A methionine at the end of a helix, with a second methionine right beside it, marks the surface where a nanobody meets its target, RsbS, a negative regulator of sigma-B from Gammaproteobacteria.

Target sequence: MEQAIPINRLKQALIVSFQVDLSLSLLATFEMTLLSRLSEEGIKGVLIDLSGLKTCGCDELMGLLALAKAVEMMGRHCVFVGLRPGLVMGMLDVGMDTSEMVSVASLEQGMELL

Starting nanobody: EVQLVESGGGLVQPGGSLTLSCAASGSISNFLAMAWYRQAPGKKRELVAGIFRNGLTNYMDSVKGRFTISRDNAKNSVYLQMNSLRAEDTAVYYCTALRRSRSGGAPETYWGQGTLVTVSS

Predicted complex (target, then binder):
């Protein structure tokens, strides 16, 4: 099972859209590629599009939060797009601190924050 | 639980150098990222430098070329070499580390107590 999550560049942003079920192994493969791409000249941040993701396990949601913190430690912005209320409730149920998450409804809104 | 202890802060003249150390009480090889932040009086905490598990580093613009972050997994330590220090670098410097929980709980973020760096003539 080969899959890389494509990382597309638009102006100052990297855009990532999860169109398949998210797993910890997929996250691990993706993290190093994403962090390397954040070093590209002119990149201000990443938009993580979750709008196509209807369900996600607790471990995977925690992995996404860890990734967002790592992006911020790179001095870049991390914005989540299309975070469904069901995913938000799942995060709260497991005690995730979501207060530091930046979330918007659309990619256009995310671009405006960079 | 991992504890981070910073050391190496002190008083130094402009143009001088200091090496900050951050010793972890456990293995750092599984940490996704470690970083140095600083906070000057009356200012918000800001990222200074970060280093990732794969060795990739990042620096804020004002310290790039002057500061170097490095990691020694065998000693469970992260270092910040600070050269060409300026008065504007005066702050409390904090070590922080990020690890994904092995059991599926919340991500684990650790902070040290901080070490004061004063750059003054």
């Amino acid at each position: 099972m080969e899959q890389a999550i494509p990382i597309n560049r638009l102006k100052q942003a990297l855009i990532v859209s999860f169109q398949v079920d998210l797993s910890l192994s997929l996250l691990a493969t993706f993290e190093m590629t994403l962090l390397s791409r954040l070093s590209e000249e002119g990149i201000k941040g990443v938009l993580i599009d979750l709008s196509g993701l209807k369900t996600c396990g607790c471990d995977e949601l925690m992995g996404l939060l860890a990734l967002a913190k790592a992006v911020e430690m790179m001095g870049r912005h991390c914005v989540f797009v299309g975070l469904r209320p069901g995913l938000v409730m799942g995060m709260l149920d497991v005690g995730m601190d979501t207060s530091e998450m930046v979330s918007v409804a659309s990619l256009e809104q995310g671009m405006e924050l960079l | 639980e991992v504890q981070l202890v910073e050391s190496g802060g002190g008083l130094v003249q402009p143009g001088g150098s200091l090496t900050l150390s951050c010793a972890a009480s456990g293995s750092i090889s599984n940490f996704l990222a470690m970083a140095w932040y600083r906070q000057a009086p009356g200012k918000k905490r800001e990222l200074v430098a970060g280093i990732f598990r794969n060795g990739l580093t990042n620096y804020m613009d004002s310290v790039k070329g002057r500061f170097t972050i490095s990691r020694d997994n065998a000693k469970n330590s992260v270092y910040l070499q600070m050269n060409s220090l300026r008065a504007e670098d005066t702050a409390v410097y904090y070590c922080t580390a990020l690890r994904r929980s092995r059991s599926g709980g919340a991500p684990e973020t650790y902070w040290g107590q901080g070490t004061l760096v004063t750059v003054s003539s």

Every structure and every shift in binding described here is computed, and none has been checked by experiment. Numbering runs sequentially along each chain, not by an antibody scheme. All mutations are in the nanobody, and each mutant is compared with the template, the best design so far.

## Phe52 to Leu

Phe52, in CDR2, rests on the target's methionine pair, Met73 and Met74. Changing it to Leu brings a large predicted gain, and this mutant becomes the template. Leu52 keeps target Met74 and trades Met73 for Met32 and Leu35, while binder Asn54 gains a hydrogen bond to target Ser36. A branched aliphatic chain probably fits here more easily than a flat ring.

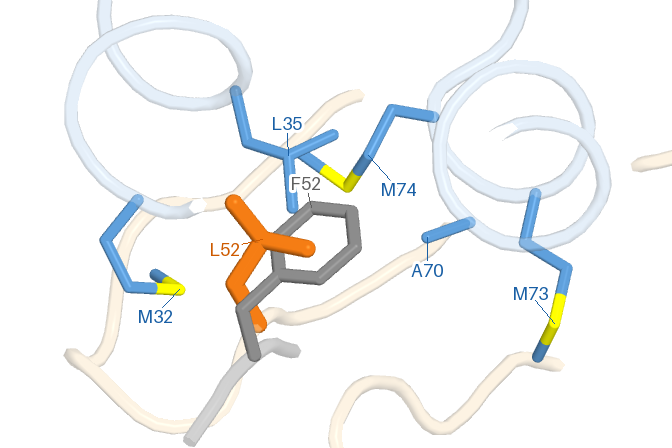
Phe52 to Leu, with the old side chain gray, the new one orange, and target Met32, Leu35, Met73 and Met74 blue. The close-ups each come from a single predicted structure, whose polar contacts are dashed; the discussion ignores those that don't recur across predictions.

## Leu32 to Met

Leu32, in CDR1, touches target Glu31, Leu35 and Ala70. With Met, the design ranks about the same, and the template stays. Met32 meets target Ala66 instead, suggesting that another sizable hydrophobic chain can find its own fit.

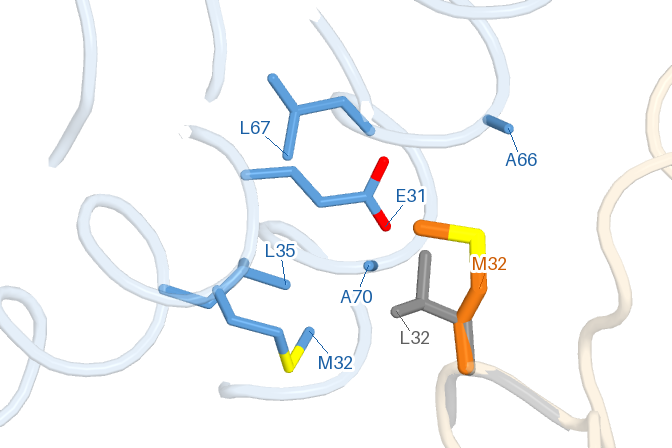
Leu32 to Met near target Leu35, Ala66 and Ala70.

## Asn54 to Tyr

Asn54, in CDR2, lies against target Met32 and hydrogen-bonds to Ser36. Tyr leaves the prediction essentially unchanged and is not kept. It retains only the Met32 contact, so the hydrogen bond seems dispensable.

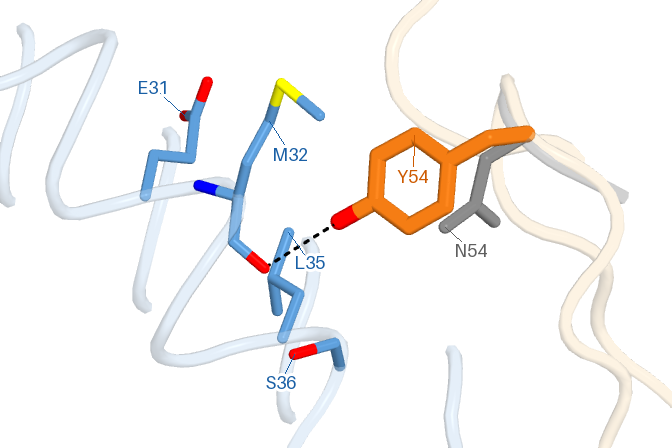
Asn54 to Tyr beside target Met32 and Ser36.

## Ala33 to Lys, Thr57 to Ile

Ala33, in CDR1, sits on target Met73, while Thr57, in CDR2, grazes Met74. By the model, this mutant is far less likely to bind. No reliable bound arrangement emerges. A long, charged lysine may not fit against the methionine, though neither mutation is tested alone.

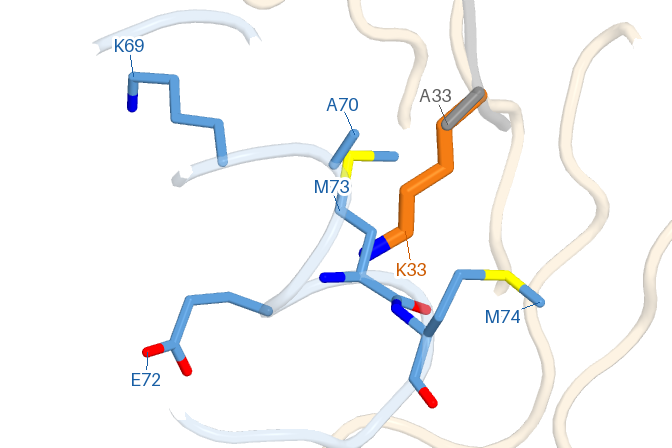
Ala33 to Lys, overlaid on the template's pose near target Met73.

## Leu98 to Gln, Ala106 to Leu

In CDR3, Leu98 covers target Lys69, Ala70 and Met73, and Ala106 touches target Met62. The mutant ranks worse. Gln98 keeps Met73 and hydrogen-bonds to the target backbone at Ala66, while Leu106 adds target Asp59. The new bond may not repay the cost of burying a polar amide, but Leu106 could also contribute.

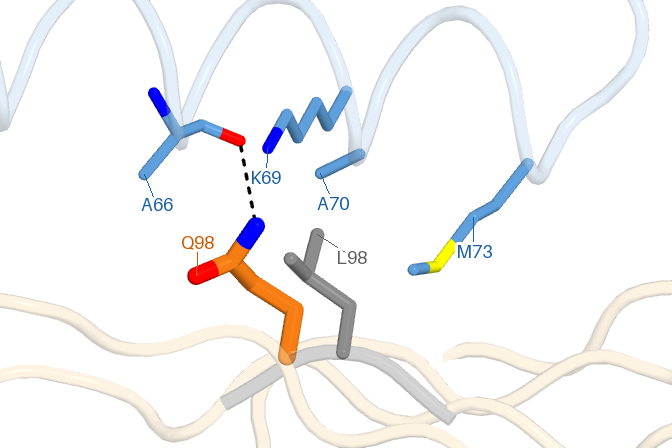
Leu98 to Gln among target Ala66, Lys69, Ala70 and Met73.

## Leu56 to Val, Arg100 to Tyr

Leu56, in CDR2, contacts target Ser36, Ser39 and Met74. Arg100, in CDR3, forms a salt bridge with target Glu31 and a hydrogen bond to the Gly63 backbone. The double mutant is more likely to bind, by the model, and becomes the template.

Val56 keeps only Ser39. Tyr100 hydrogen-bonds to target Glu31 and lies across Gly63, Ala66 and Leu67, and binder Leu32 now reaches the latter two as well. Tyrosine plausibly suits this spot because its ring covers small helix residues while its hydroxyl serves the acid, although the two mutations cannot be credited separately.

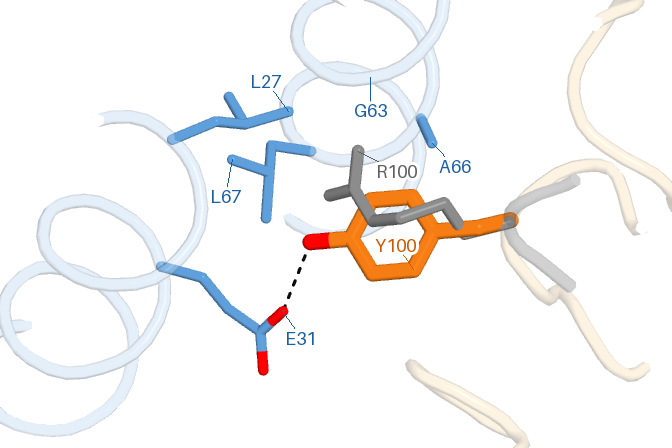
Arg100 to Tyr with target Glu31, Gly63, Ala66 and Leu67.

## Thr109 to Glu

Thr109, in CDR3, hydrogen-bonds to target Lys69. Glu brings no clear predicted change, so Thr stays. A salt bridge forms with the lysine, but the cost of drawing both charges away from water may cancel its benefit.

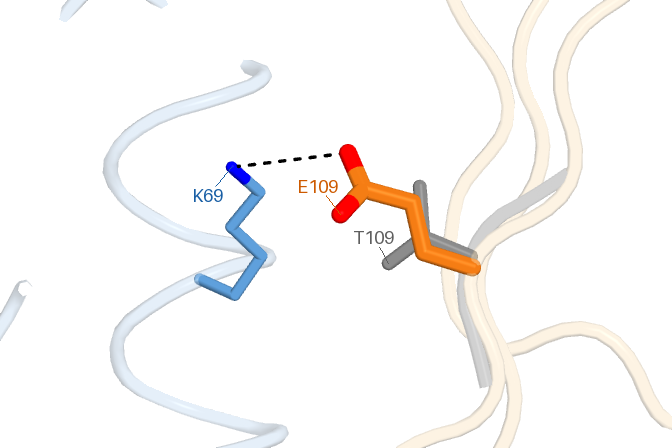
Thr109 to Glu opposite target Lys69.

## Leu32 to Ile, Ala106 to Gly

Leu32 now nestles among target Glu31, Leu35, Ala66, Leu67 and Ala70, whereas Ala106 only brushes Met62. The result is a predicted loss. Ile32 hardly reaches its neighbors, and Gly106 remains marginal. Branching nearer the backbone may spoil the fit at 32, or glycine may loosen CDR3.

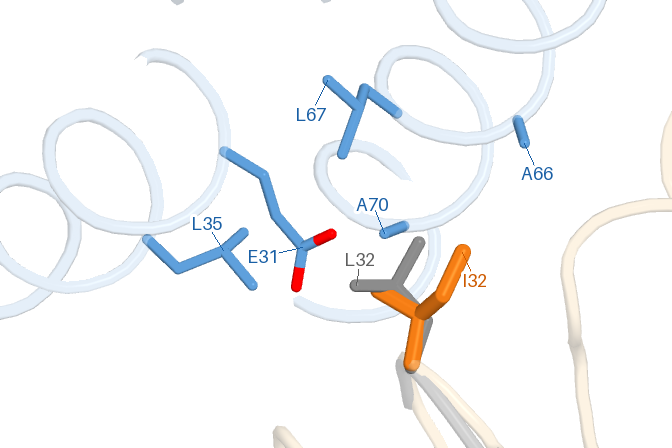
Leu32 to Ile among target Leu35, Ala66, Leu67 and Ala70.

## Arg53 to Gly, Val56 to Leu

Arg53, in CDR2, pairs its charge with target Glu31, and Val56 touches target Ser39. This combination ranks worse. Gly53 makes no lasting contact, and Leu56 shifts to target Ser36. Losing the salt bridge is a plausible cause, though the return to Leu56 may matter too.

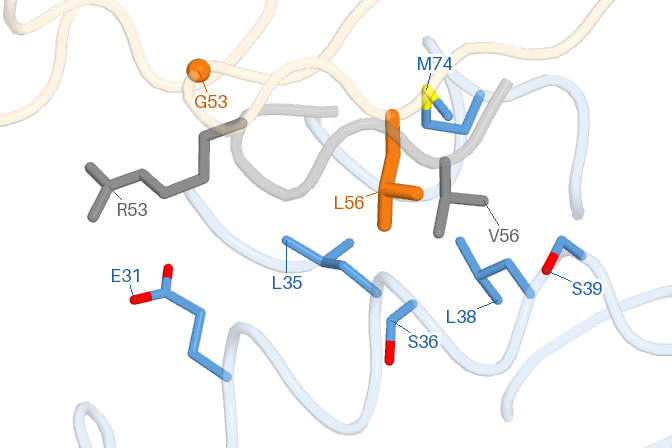
Arg53 to Gly and Val56 to Leu near target Glu31, Ser36 and Ser39.

## Asn54 to Glu, Asn58 to Tyr

Both CDR2 asparagines hydrogen-bond to the target backbone, Asn54 now at Leu35 and Asn58 at Met74. The model finds the mutant less likely to bind. Glu54 touches target Met32, and Tyr58 spreads over Met74, Gly75 and Arg76. Both backbone bonds vanish, and the wider coverage apparently does not compensate.

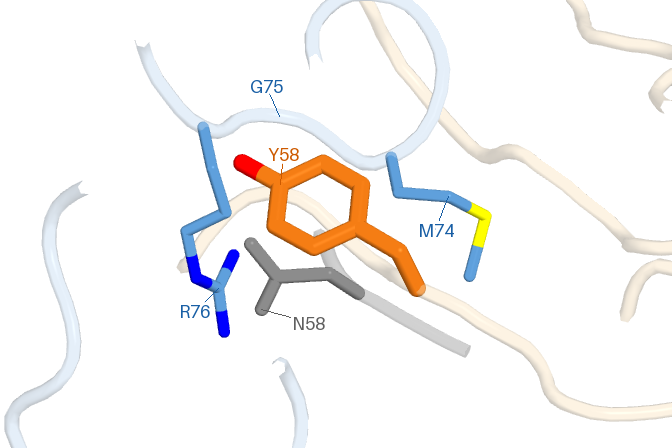
Asn58 to Tyr beside target Met74, Gly75 and Arg76.

## Gly50 to Ser, Ala97 to Leu

Gly50, in CDR2, and Ala97, in CDR3, both skim target Met73, with Gly50 also near Met74. Enlarging them gives a predicted loss. Ser50 hydrogen-bonds to the Met73 backbone, while Leu97 finds no stable partner. Binder Ala33, Leu52 and Asn54 each lose a contact, so the added bulk may displace neighbors.

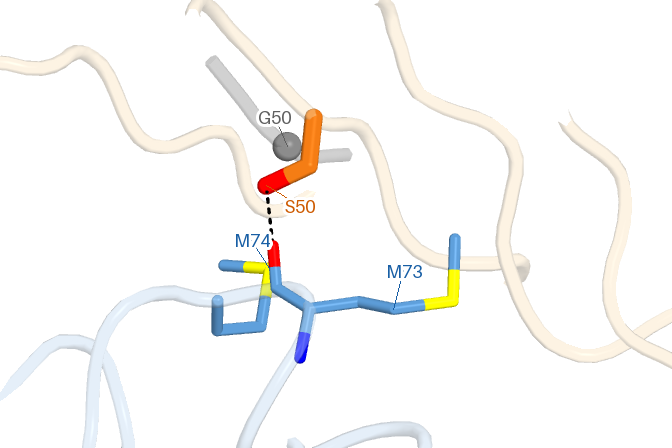
Gly50 to Ser next to target Met73 and Met74.

## Ala35 to Trp, Leu98 to Val

Binder Ala35, in CDR1, touches target Met73, which Leu98 covers along with Lys69 and Ala70. The mutant ranks far worse. It cannot be placed on the target with confidence. Tryptophan probably crowds the methionine's space, and the shorter valine may add to the loss.

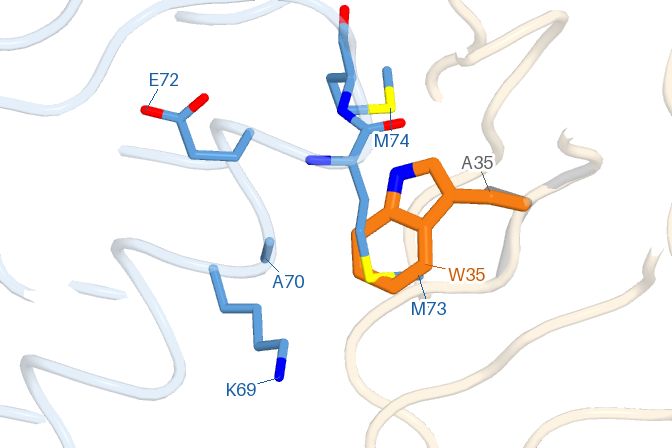
Ala35 to Trp, overlaid on the template's pose near target Met73.

## Thr57 to Met

Thr57 makes only glancing contact with target Met74. The Met mutant is about as likely to bind, by the model, and is not carried forward. Its contact is just as faint, suggesting a peripheral position.

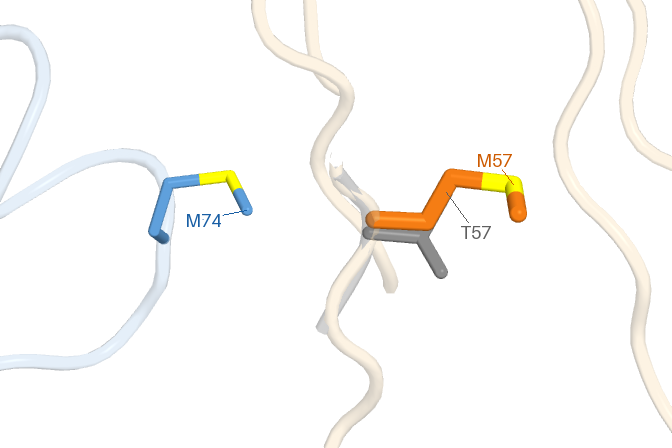
Thr57 to Met near target Met74.

## Leu32 to Ser

Leu32 spans the target from Glu31 and Leu35 to Ala66, Leu67 and Ala70. Ser alone causes a large predicted loss. It holds none of these contacts, and binder Arg53 loses its salt bridge. Since Met was tolerated on an earlier template, the position appears to need hydrophobic reach.

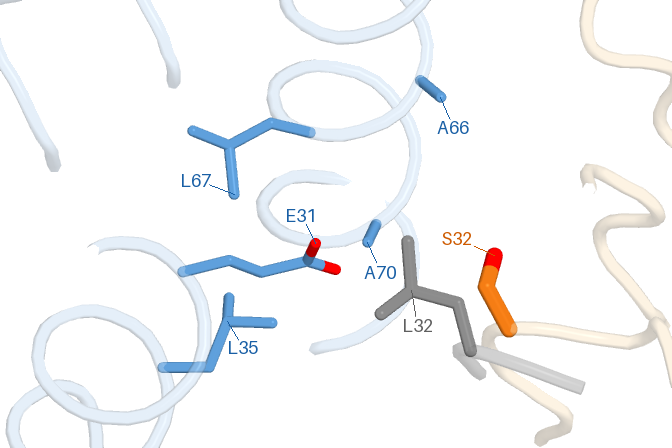
Leu32 to Ser among target Glu31, Leu35, Ala66, Leu67 and Ala70.

## Asn54 to Asp, Tyr100 to Gly

Asn54 bonds to the backbone of target Leu35, while Tyr100 engages Glu31, Gly63, Ala66 and Leu67. Together the mutations rank worse. The nanobody shifts, with Asp54 hydrogen-bonding to target Ser36 and Gly100 scarcely reaching Glu31. Binder Leu32 also loses contacts, perhaps because the ring helped hold it in place.

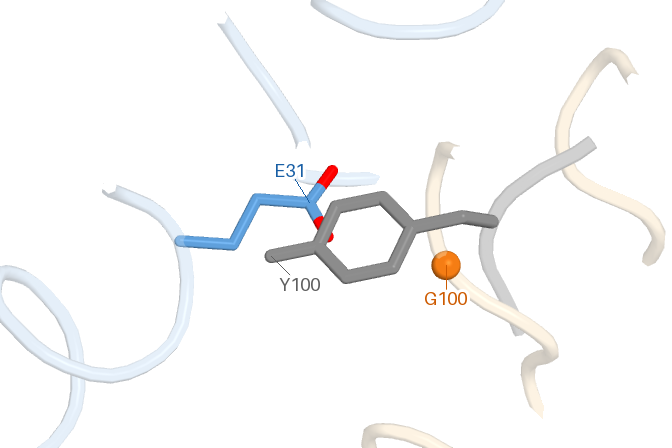
Tyr100 to Gly near target Glu31, with the template overlaid on the mutant's pose.

## Leu52 to Val, Leu98 to Glu

Leu52 rests against target Leu35, Leu38 and Met74, and Leu98 against Lys69, Ala70 and Met73. The predicted loss is large. Val52 falls short of Leu38, and Glu98 leaves Met73, although it hydrogen-bonds to the Ala70 backbone. Shorter reach and a charge on a largely nonpolar patch may both be costly.

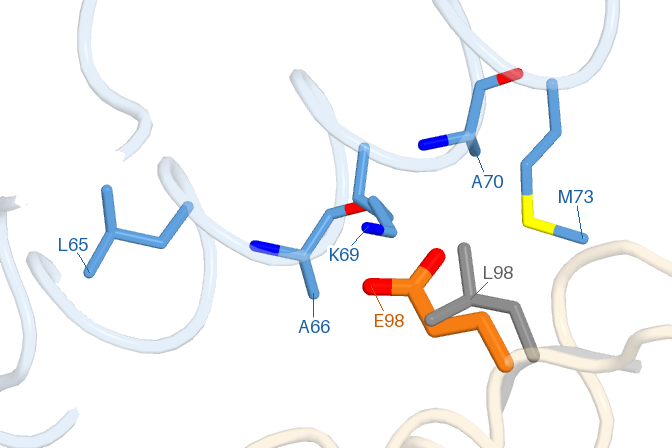
Leu98 to Glu among target Ala66, Lys69, Ala70 and Met73.

## Ala33 to Met, Thr57 to Phe

Ala33 fits against target Ala70 and Met73, and Thr57 lies at the fringe of Met74. This mutant ranks far worse. Met33 adds target Met74 and Phe57 grazes Ser39, but binder Leu32 loses target Glu31, Ala66 and Leu67. Because position 57 tolerates Met, crowding at 33 is the likelier explanation.

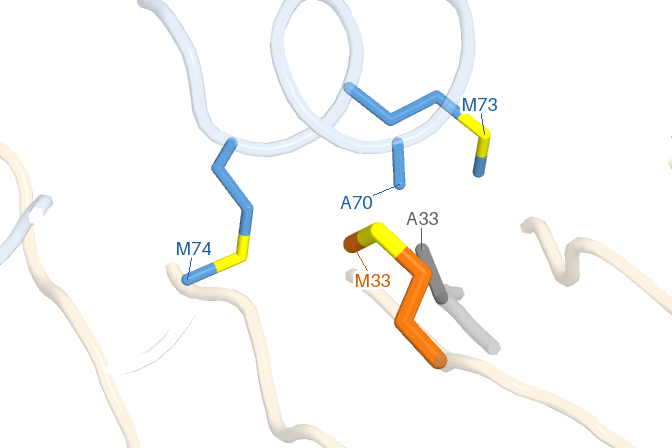
Ala33 to Met against target Ala70, Met73 and Met74.

## Gly104 to Val, Gly105 to Pro

These CDR3 glycines lightly brush target Asp59 and Met62, respectively. The ranking hardly moves, and the template stands. Val104 has no consistent contact and Pro105 only faint ones. Binder Tyr100 loses its hold on target Glu31 and Leu67, so the contacts do not fully explain the neutral result.

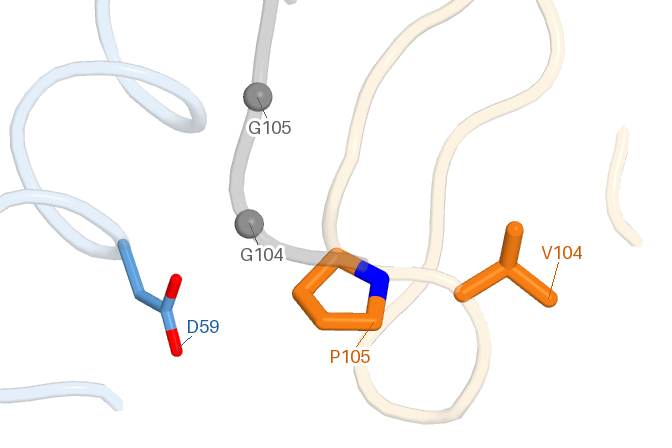
Gly104 to Val and Gly105 to Pro near target Asp59, with the template overlaid on the mutant's pose.

## Asn58 to Arg, Pro107 to Val

Asn58 bonds to the backbone of target Met74, and Pro107, in CDR3, sits on target Leu65 and Ala66. By the model, binding becomes far less likely. Arg58 keeps the bond but brings its positive charge close to target Arg76, while Val107 trades Leu65 for Met62 and Lys69. Repulsion, the loss of proline's rigidity, or both may be responsible.

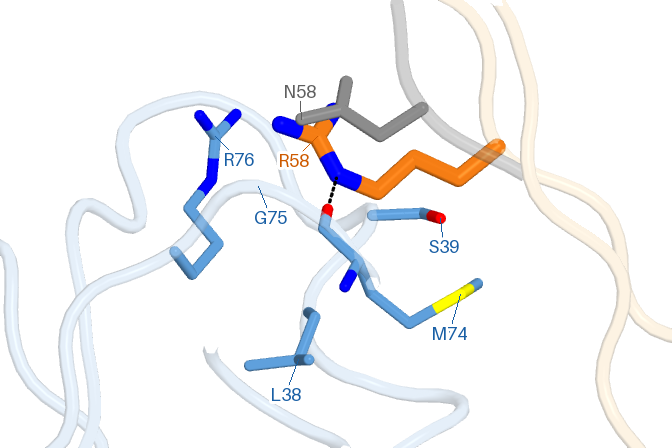
Asn58 to Arg beside target Met74, Gly75 and Arg76.

## What the predictions favor

The best design carries Phe52 to Leu, Leu56 to Val and Arg100 to Tyr. It ranks far better than the start, and its interface is modelled with confidence.

Final sequence: EVQLVESGGGLVQPGGSLTLSCAASGSISNFLAMAWYRQAPGKKRELVAGILRNGVTNYMDSVKGRFTISRDNAKNSVYLQMNSLRAEDTAVYYCTALRYSRSGGAPETYWGQGTLVTVSS

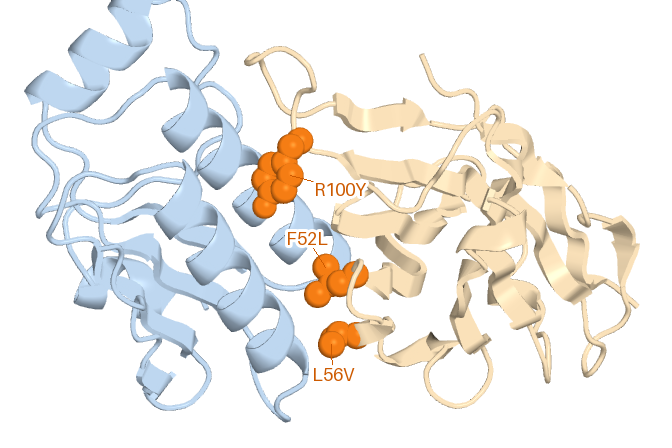
The final complex, with the target pale blue, the nanobody pale orange and the mutated side chains as orange spheres.

The predictions favor a hydrophobic center of binder leucines: Leu32 between target Leu35 and Ala70, Leu52 on Leu35, Leu38 and Met74, and Leu98 on Lys69, Ala70 and Met73. Small binder residues at 33, 35 and 50 appear to leave room for the methionine pair, while Tyr100 and Pro107 cover the helix around target Ala66. Around this center, the preferred design offers Arg53 and the Tyr100 hydroxyl to target Glu31, and Asn58 to the target backbone at Met74.

Binder positions 54, 57, 104, 105 and 109 accept some mutations without predicted benefit. The clearest thing to avoid is a small polar residue at binder position 32. The double mutants also argue, less directly, against bulk at 33 or 35, polarity at 98, glycine at 53 or 100, and a positive charge facing target Arg76.